Mutating an antibody Fv against the bacterial thiamine biosynthesis protein ThiS

The target, ThiS: MVRINGQDCEKTGISVSDYLEQENYNVKHIVVEYNLEIIPKERYAQTILKDGDEVEIVSFMGGGSK

The starting antibody: VH: QVQLVQSGAEVKKPGASVKVSCKASGYNFAELVLNWVRQATGQGLEWMGWMAVGDGIAGYAQKFQGRVTMTRNTSISTAYMELSSLRSEDTAVYYCARAQEPGEGEDDDDSYVWGQGTTVTVSS VL: QSVLTQPPSVSAAPGQKVTISCSGSSSNIGASDVYWYQQLPGTAPKLLIYSNNKRASGIPDRFSGSKSGTSATLGITGLQTGDEADYYCGTKDKKQLGAVVFGGGTKLTVL

Predicted complex (target, then binder):
């Protein structure tokens, strides 16, 4: 089980990138905290969700991306 | 190997602003998440905030919300921290620092690096 | 002051062992990995320990770290005069996105 935004999910084995796509997030407007570490979007595809992981996905309006 | 090189010492008057730079080299700048930390003379470390420099998104410690702005210029691999409305208690050494799990192809040694520090003196 | 509690100072003779404690809460040490920094006089902090108990590159094995519950410990054996420094623990804090908290620092004196 992976805990995502406080909810336990059966999402082990997929990437953060896959999860965001499945859940229709706009990656330009979010930040991901993976096990209490902010991860840059360049690492979403290589970050594989594992049993016991805790993920926070936070939306920000008007993010500072160029 | 990531190296973080900061701008030189600054002397400011109360009410002014200071902008400290932190140039990164040796890595893909867009993968960095940088923290800013300050240390007043004879005191401990105080966290100011973080920036995911590729995304340009930042989060600030509550104490500094409204006074601190973190920015970057990706074309020169440089991050900035600007602190406004300076007071004498803002006199400190300001550090940029990386503390991230290593990405693909990165050495563990390059994942935990501090800049050399920038002394900011606010004279009353 | 500091969110994490460390003793303000410790001391021991060359060749001896010291431990430096770091006490926190369920929102910080209890939720996240602990790292330790050494700060020699006039220099930037340098990483000693990350992921609770892993030594940074170039750090001799006489430095060790551990974590239990909401507390962490830095151990230093075979003390040398060059070990005189301030030592800080740090970790993430669940209370704010991306937040980092530090201990107040411990001054080690080698007598």
């Amino acid at each position: 089980m992976v805990r995502i935004n406080g909810q336990d999910c059966e999402k082990t084995g997929i990437s953060v990138s896959d999860y965001l796509e499945q859940e229709n997030y706009n990656v330009k407007h979010i930040v991901v905290e993976y096990n209490l570490e902010i991860i840059p979007k360049e690492r979403y595809a290589q970050t594989i969700l594992k049993d016991g992981d805790e993920v926070e996905i936070v939306s920000f309006m008007g993010g500072g991306s160029k | 190997q990531v190296q973080l090189v900061q701008s030189g010492a600054e002397v400011k008057k109360p009410g002014a602003s200071v902008k400290v730079s932190c140039k990164a080299s040796g890595y893909n700048f867009a993968e960095l998440v940088l923290n800013w930390v300050r240390q007043a003379t004879g005191q401990g470390l105080e966290w100011m905030g973080w920036m995911a420099v590729g995304d340009g998104i930042a989060g600030y410690a509550q104490k500094f919300q409204g006074r601190v702005t973190m920015t970057r210029n990706t074309s020169i691999s440089t991050a900035y921290m600007e602190l406004s409305s300076l007071r004498s208690e803002d006199t400190a050494v300001y550090y940029c620092a990386r503390a991230q799990e290593p990405g693909e192809g990165e050495d563990d040694d390059d994942s935990y690096v501090w800049g050399q520090g920038t002394t900011v003196t606010v004279s009353s | 002051q500091s969110v994490l509690t460390q003793p303000p100072s410790v001391s021991a003779a060359p060749g001896q062992k010291v431990t430096i404690s770091c006490s926190g809460s369920s929102s910080n040490i209890g939720a996240s990995d602990v790292y330790w920094y050494q700060q020699l006089p006039g220099t930037a902090p340098k990483l000693l320990i990350y992921s609770n108990n892993k030594r940074a590159s170039g750090i001799p094995d006489r430095f060790s770290g551990s974590k239990s519950g909401t507390s962490a410990t830095l151990g230093i054996t075979g003390l040398q005069t060059g070990d005189e420094a301030d030592y800080y623990c740090g970790t993430k804090d669940k209370k704010q996105l991306g937040a980092v908290v530090f201990g107040g620092g411990t001054k080690l004196t080698v007598l």

The site on ThiS combines hydrophobic residues (V31, L36, I38, P40, V58, F60) with acidic ones (E33, E37, E42, E54) and two basic helix residues, K41 and R43. The starting antibody meets it with all three complementarity-determining regions (CDRs) of its heavy chain (HC) and the third of its light chain (LC). Antibody residues carry HC or LC, and unprefixed residues belong to ThiS. Numbering runs sequentially along each chain.

None of these antibodies has been made or tested, and all structures and binding effects are predictions. Each candidate is built on the current lead, the best design so far, which is initially the starting antibody.

Is HC E31Y harmful or helpful?

Prediction: Neither, apparently, so the current lead stays. This CDR-H1 position rests against target E42 as either glutamate or tyrosine. Removing an acid beside another acid sounds attractive, but the ring finds no new partner.

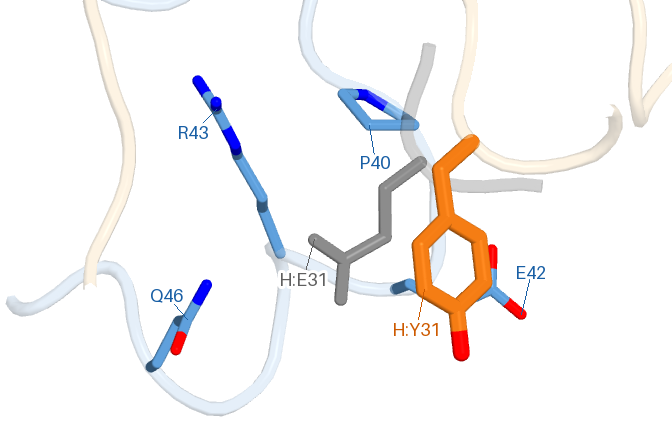
HC E31Y with target P40, E42, R43 and Q46, showing the old side chain in gray, the new in orange and the target residues in blue. These views use one predicted model apiece and draw its polar contacts as dashes; only those that persist from model to model count as bonds in the text.

Could HC G56F + HC G103R + LC S32G + LC G98Y boost predicted affinity?

Prediction: No, it likely reduces binding sharply, and the set is dropped. In the current lead, the backbone of LC G98 in CDR-L3 hydrogen-bonds to target E33. HC G103 grazes R43, LC S32 grazes L36, and HC G56 has no consistent partner. The candidate cannot be placed reliably on ThiS. Replacing three glycines with bulky residues may crowd or strain the loops, but no single mutation can be blamed.

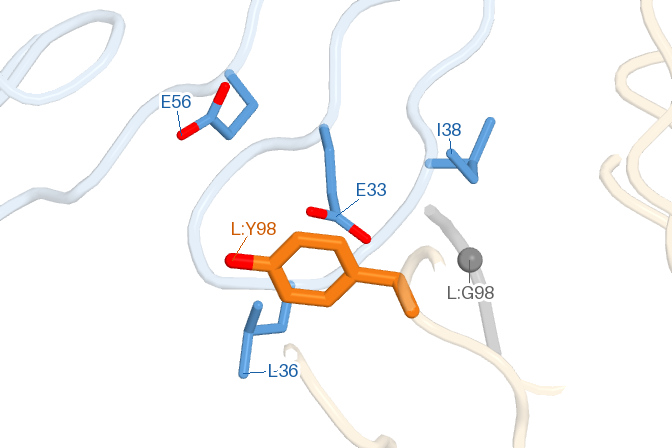
LC G98Y, overlaid on the earlier design's pose, with target E33, L36, I38 and E56.

Is there any binding benefit from HC D55G + HC P102A?

Prediction: None. The pair is a predicted liability and is left behind. HC D55 in CDR-H2 lies against target K41, while HC P102 in CDR-H3 brushes R43. The candidate's binding geometry is uncertain. It may miss the acid beside the lysine, the stiffness of proline, or both.

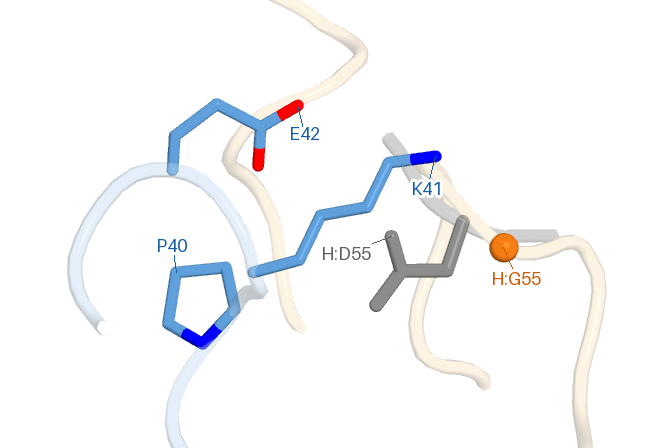
HC D55G with target P40, K41 and E42.

Is it correct to say that HC A30H + HC E31Q outperforms the current lead?

Prediction: No, modelled binding is on par, and neither mutation is kept. In CDR-H1, histidine exchanges alanine's packing against target E42 for glancing contact with P40 and E42. Glutamine sits against E42 as glutamate does, again suggesting little reward for neutralizing HC position 31.

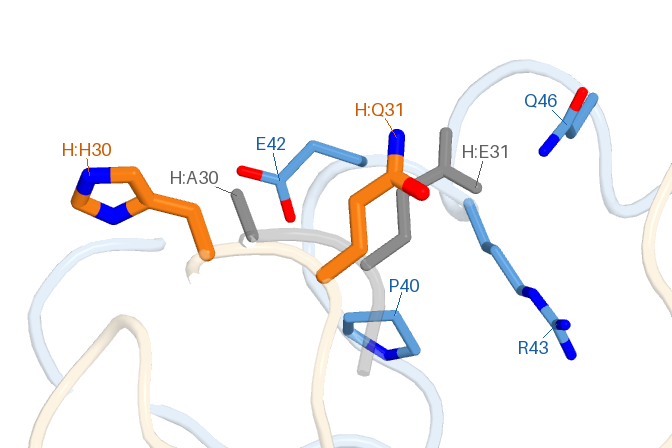
HC A30H + HC E31Q with target P40, E42, R43 and Q46.

Does HC R98T hurt or help?

Prediction: It apparently hurts, so the arginine stays. HC R98 in CDR-H3 sits near target R43, where the positive charges should repel, yet the threonine variant has no dependable placement. The contacts do not explain this; perhaps the arginine supports the shape of its own loop.

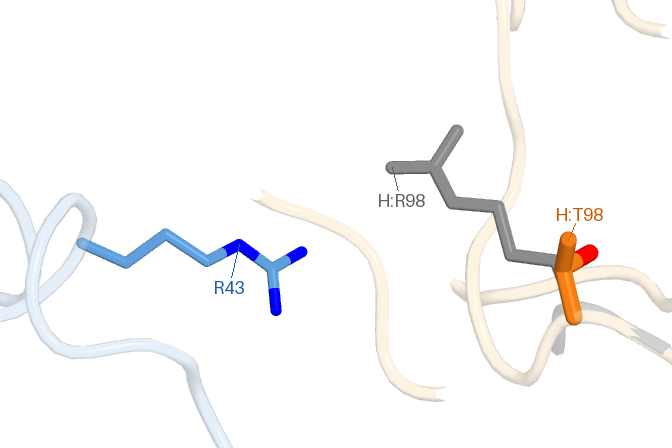
HC R98T with target R43.

Could HC Q100R + HC P102Y strengthen modelled binding?

Prediction: No, it likely weakens it, and the pair is dropped. In CDR-H3, HC Q100 lightly touches target E37, P40 and R43, whereas arginine grazes only E37. HC Y102 gives up proline's faint contact with R43 to lie against Y34 and I39. Salt bridges form from HC E101 to R43 and from LC K92 to E37, and the like-charge pairings at those target residues disappear. However, HC E101 loses its backbone hydrogen bond to E37. That loss may outweigh the apparent gains, though the contacts leave the cause open.

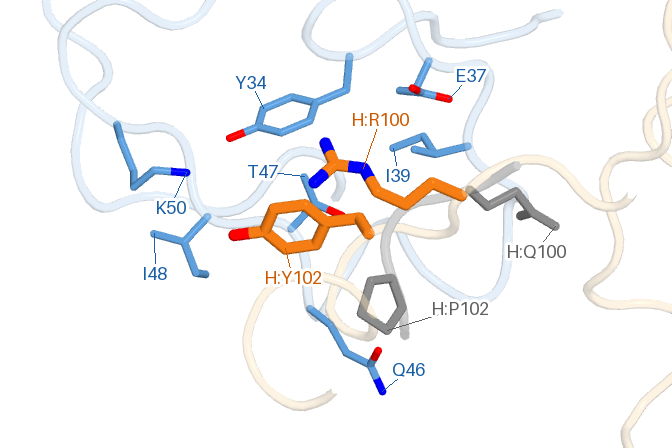
HC Q100R + HC P102Y, with the old binder overlaid on the new pose, beside target Y34, E37, I39 and Q46.

Does HC A52L + HC I57V bring any binding benefit?

Prediction: Yes, a predicted benefit, and this becomes the current lead. In CDR-H2, HC A52 has no stable contact, but the longer leucine reaches the nonpolar ring of target P40. HC V57 keeps isoleucine's contact with F60 and loses the one with V31. The new hydrophobic packing plausibly drives the gain, even as HC E31 comes near the like charge of E42, but neither mutation is tried alone.

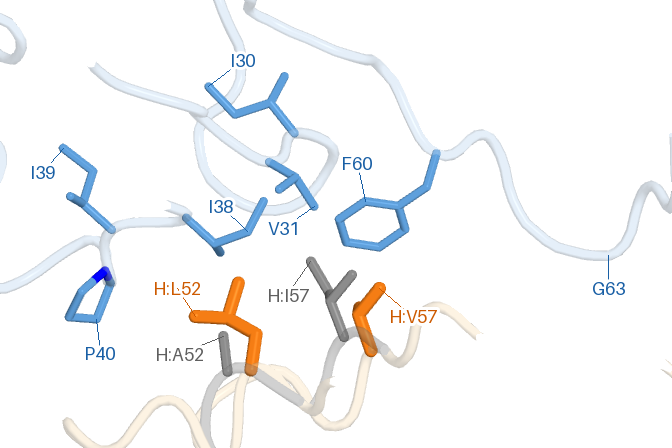
HC A52L + HC I57V with target V31, I38, P40 and F60.

Is it correct to say that LC A31Q beats the current lead?

Prediction: No, expected binding is about level, and alanine stays. Both side chains at this CDR-L1 position skim target L36, and glutamine also skims E54. Nearby, LC K94 gains a salt bridge to E54, with no evident overall advantage.

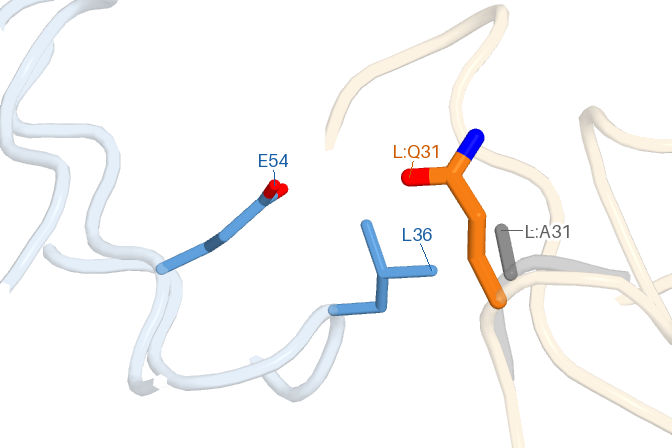
LC A31Q with target L36 and E54.

Is HC D55Y harmful or helpful?

Prediction: Harmful, apparently, and it is not kept. In the current lead, HC D55 forms a salt bridge with target K41. Tyrosine instead lies against K28, K41 and F60 and hydrogen-bonds to the backbone of V27. Beside these lysines, a negative charge seems to be worth more than broader contact.

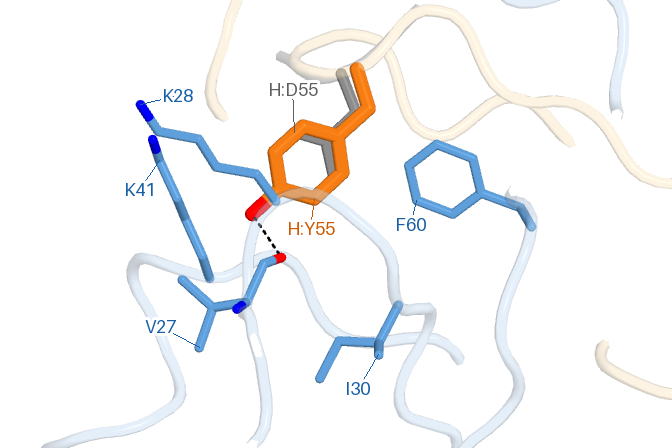
HC D55Y with target V27, K28, I30, K41 and F60.

Could HC W50L + HC L52I + HC R98G + LC A31V raise predicted affinity?

Prediction: No, it likely lowers it greatly, and the set is discarded. In the current lead, HC W50 in CDR-H2 covers target V31 and I38, HC L52 meets P40, HC R98 is near R43, and LC A31 brushes L36. The candidate yields no trustworthy arrangement to compare. Shrinking the tryptophan may strip hydrophobic packing, and replacing HC R98 is already unfavorable with threonine, but the contributions cannot be separated.

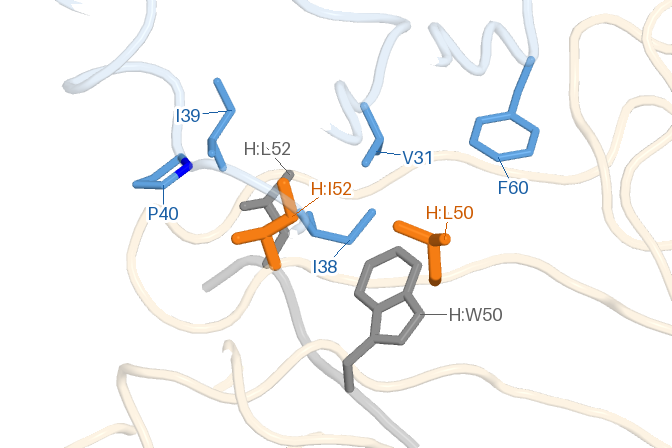
HC W50L + HC L52I with target V31, I38, I39, P40 and F60.

Any binding benefit from LC G98E?

Prediction: None. It is a severe predicted liability, so glycine stays. LC G98 hydrogen-bonds through its backbone to target E33, and with glutamate there the antibody's position becomes uncertain. Repulsion from E33 could contribute. Since the candidate containing LC G98Y also fares very poorly, a lack of room or a need for glycine's flexibility may be the broader reason.

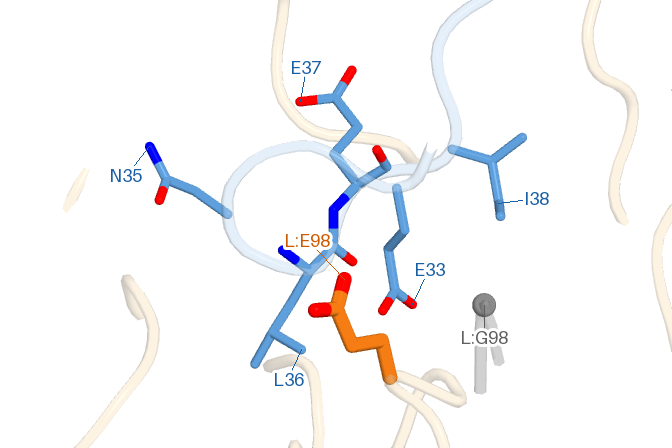
LC G98E, overlaid on the earlier design's pose, with target E33, N35, L36, E37 and I38.

Is it correct to say that HC G103L + HC D110E outperforms the current lead?

Prediction: Yes, computed binding improves, and both CDR-H3 mutations carry forward. Where glycine only grazes target R43, leucine packs against it, plausibly using the nonpolar stem of the arginine. HC position 110 has no steady contact before or after, though an indirect effect is possible. The close charge pairing of HC E31 and target E42 also disappears.

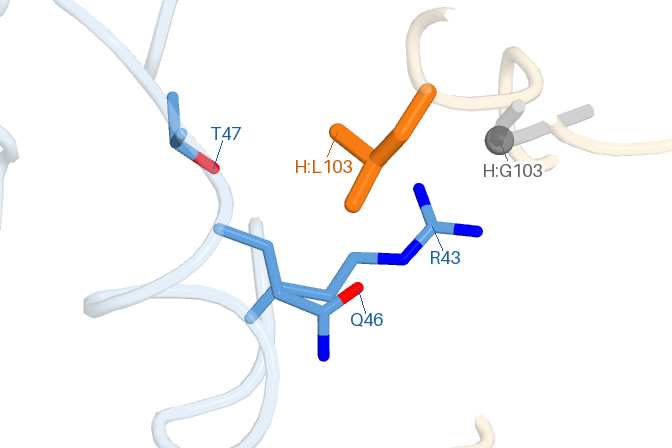
HC G103L with target R43, Q46 and T47.

Does LC K94R hurt or help?

Prediction: It apparently helps, and joins the current lead. This CDR-L3 residue stays against target L36 and adds a salt bridge to E54, probably aided by arginine's long reach and broad charged tip. The gain comes even though HC E101 loses its packing against E37 and HC E31 again nears the charge of E42. Lysine bridges to E54 in the LC A31Q candidate without benefit, so the geometry of the bridge may matter.

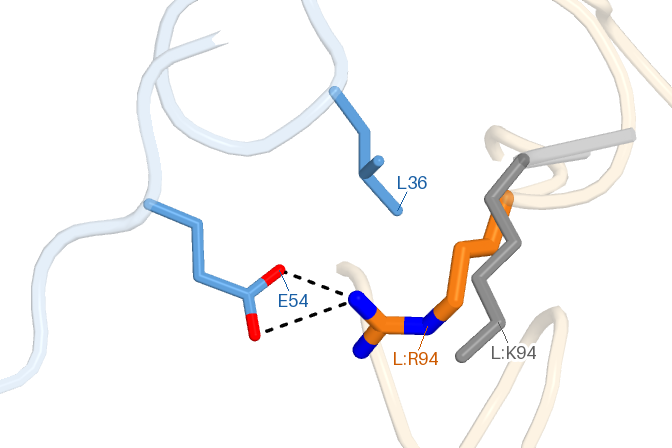
LC K94R with target L36 and E54.

Could HC F29I + HC D55E + HC A99F + LC K92R boost modelled binding?

Prediction: Yes, it likely does, and all four enter the current lead. HC E55, a carbon longer than aspartate, preserves the salt bridge to target K41 and also reaches F60. LC R92 in CDR-L3 keeps lysine's contact with L36 and adds one with the acidic E37. HC F99 in CDR-H3 just brushes E37, where alanine has no regular partner, and HC position 29 in CDR-H1 remains without one. HC D55E and LC K92R look the likeliest contributors, but neither is isolated.

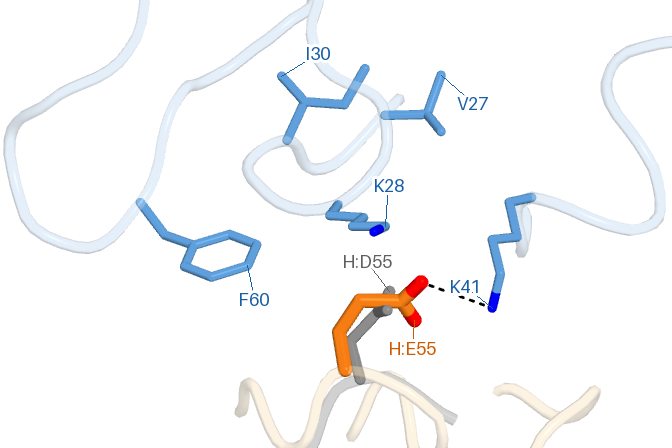
HC D55E with target V27, K28, I30, K41 and F60.

Is there any binding benefit from HC W50Y + LC A31N?

Prediction: None. The pair is expected to weaken binding and is dropped. Tyrosine keeps tryptophan's contact with target I38 but loses V31, while LC L97 shifts from I38 to V31. LC N31 skims L36 much as alanine does. The smaller ring probably covers the hydrophobic patch less well, although the asparagine may share the blame.

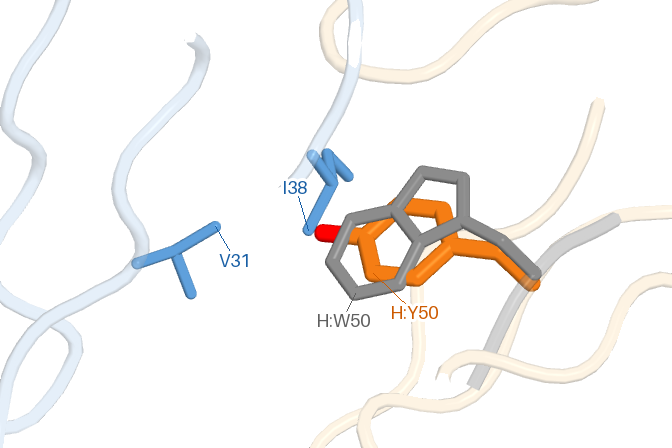
HC W50Y with target V31 and I38.

Which design comes out best overall?

It carries HC F29I + HC A52L + HC D55E + HC I57V + HC A99F + HC G103L + HC D110E + LC K92R + LC K94R. It is predicted to bind far better than the starting antibody, and its interface is modelled with confidence.

Its sequence: VH: QVQLVQSGAEVKKPGASVKVSCKASGYNIAELVLNWVRQATGQGLEWMGWMLVGEGVAGYAQKFQGRVTMTRNTSISTAYMELSSLRSEDTAVYYCARFQEPLEGEDDDESYVWGQGTTVTVSS VL: QSVLTQPPSVSAAPGQKVTISCSGSSSNIGASDVYWYQQLPGTAPKLLIYSNNKRASGIPDRFSGSKSGTSATLGITGLQTGDEADYYCGTRDRKQLGAVVFGGGTKLTVL

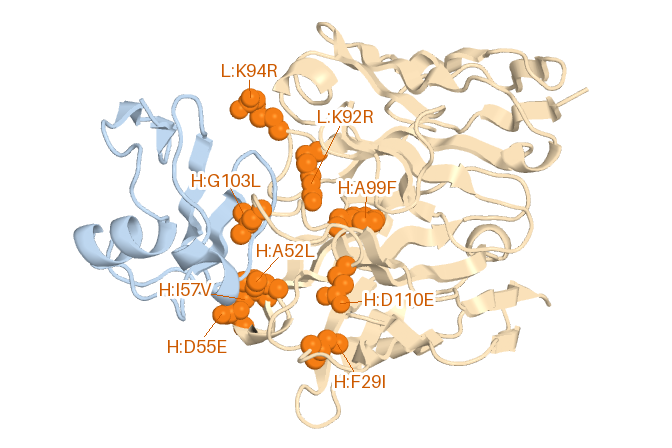
The whole final complex, with ThiS in pale blue, the antibody in pale orange and the side chains that differ from the start as orange spheres.

What does ThiS want from a binder?

The predictions favor nonpolar side chains over its hydrophobic residues: a large aromatic at HC 50 for V31 and I38, valine at HC 33 for I38 and P40, leucine at HC 52 for P40, valine at HC 57 for F60, and leucine at LC 97 for I38 and V58.

Around that patch, they favor side chains that pair charge with packing. Glutamate at HC 55 serves K41 and F60, while arginines at LC 92 and LC 94 lie against L36 and reach E37 and E54 respectively. Target R43 takes a salt bridge from HC E106 and packing from HC L103 and HC Q100. Hydrogen bonds complete the interface, from HC Q100 to E37, from the HC E101 backbone to E37 and R43, and from the LC G98 backbone to E33.

The predictions argue against replacing LC G98, removing the acid at HC 55 or giving up HC R98 despite its positive neighbor. Shrinking HC W50 also looks unwise, though it is tried only in combinations. Neutralizing HC E31 offers no evident gain. On the whole, the favored mutations add reach while preserving existing salt bridges and backbone hydrogen bonds.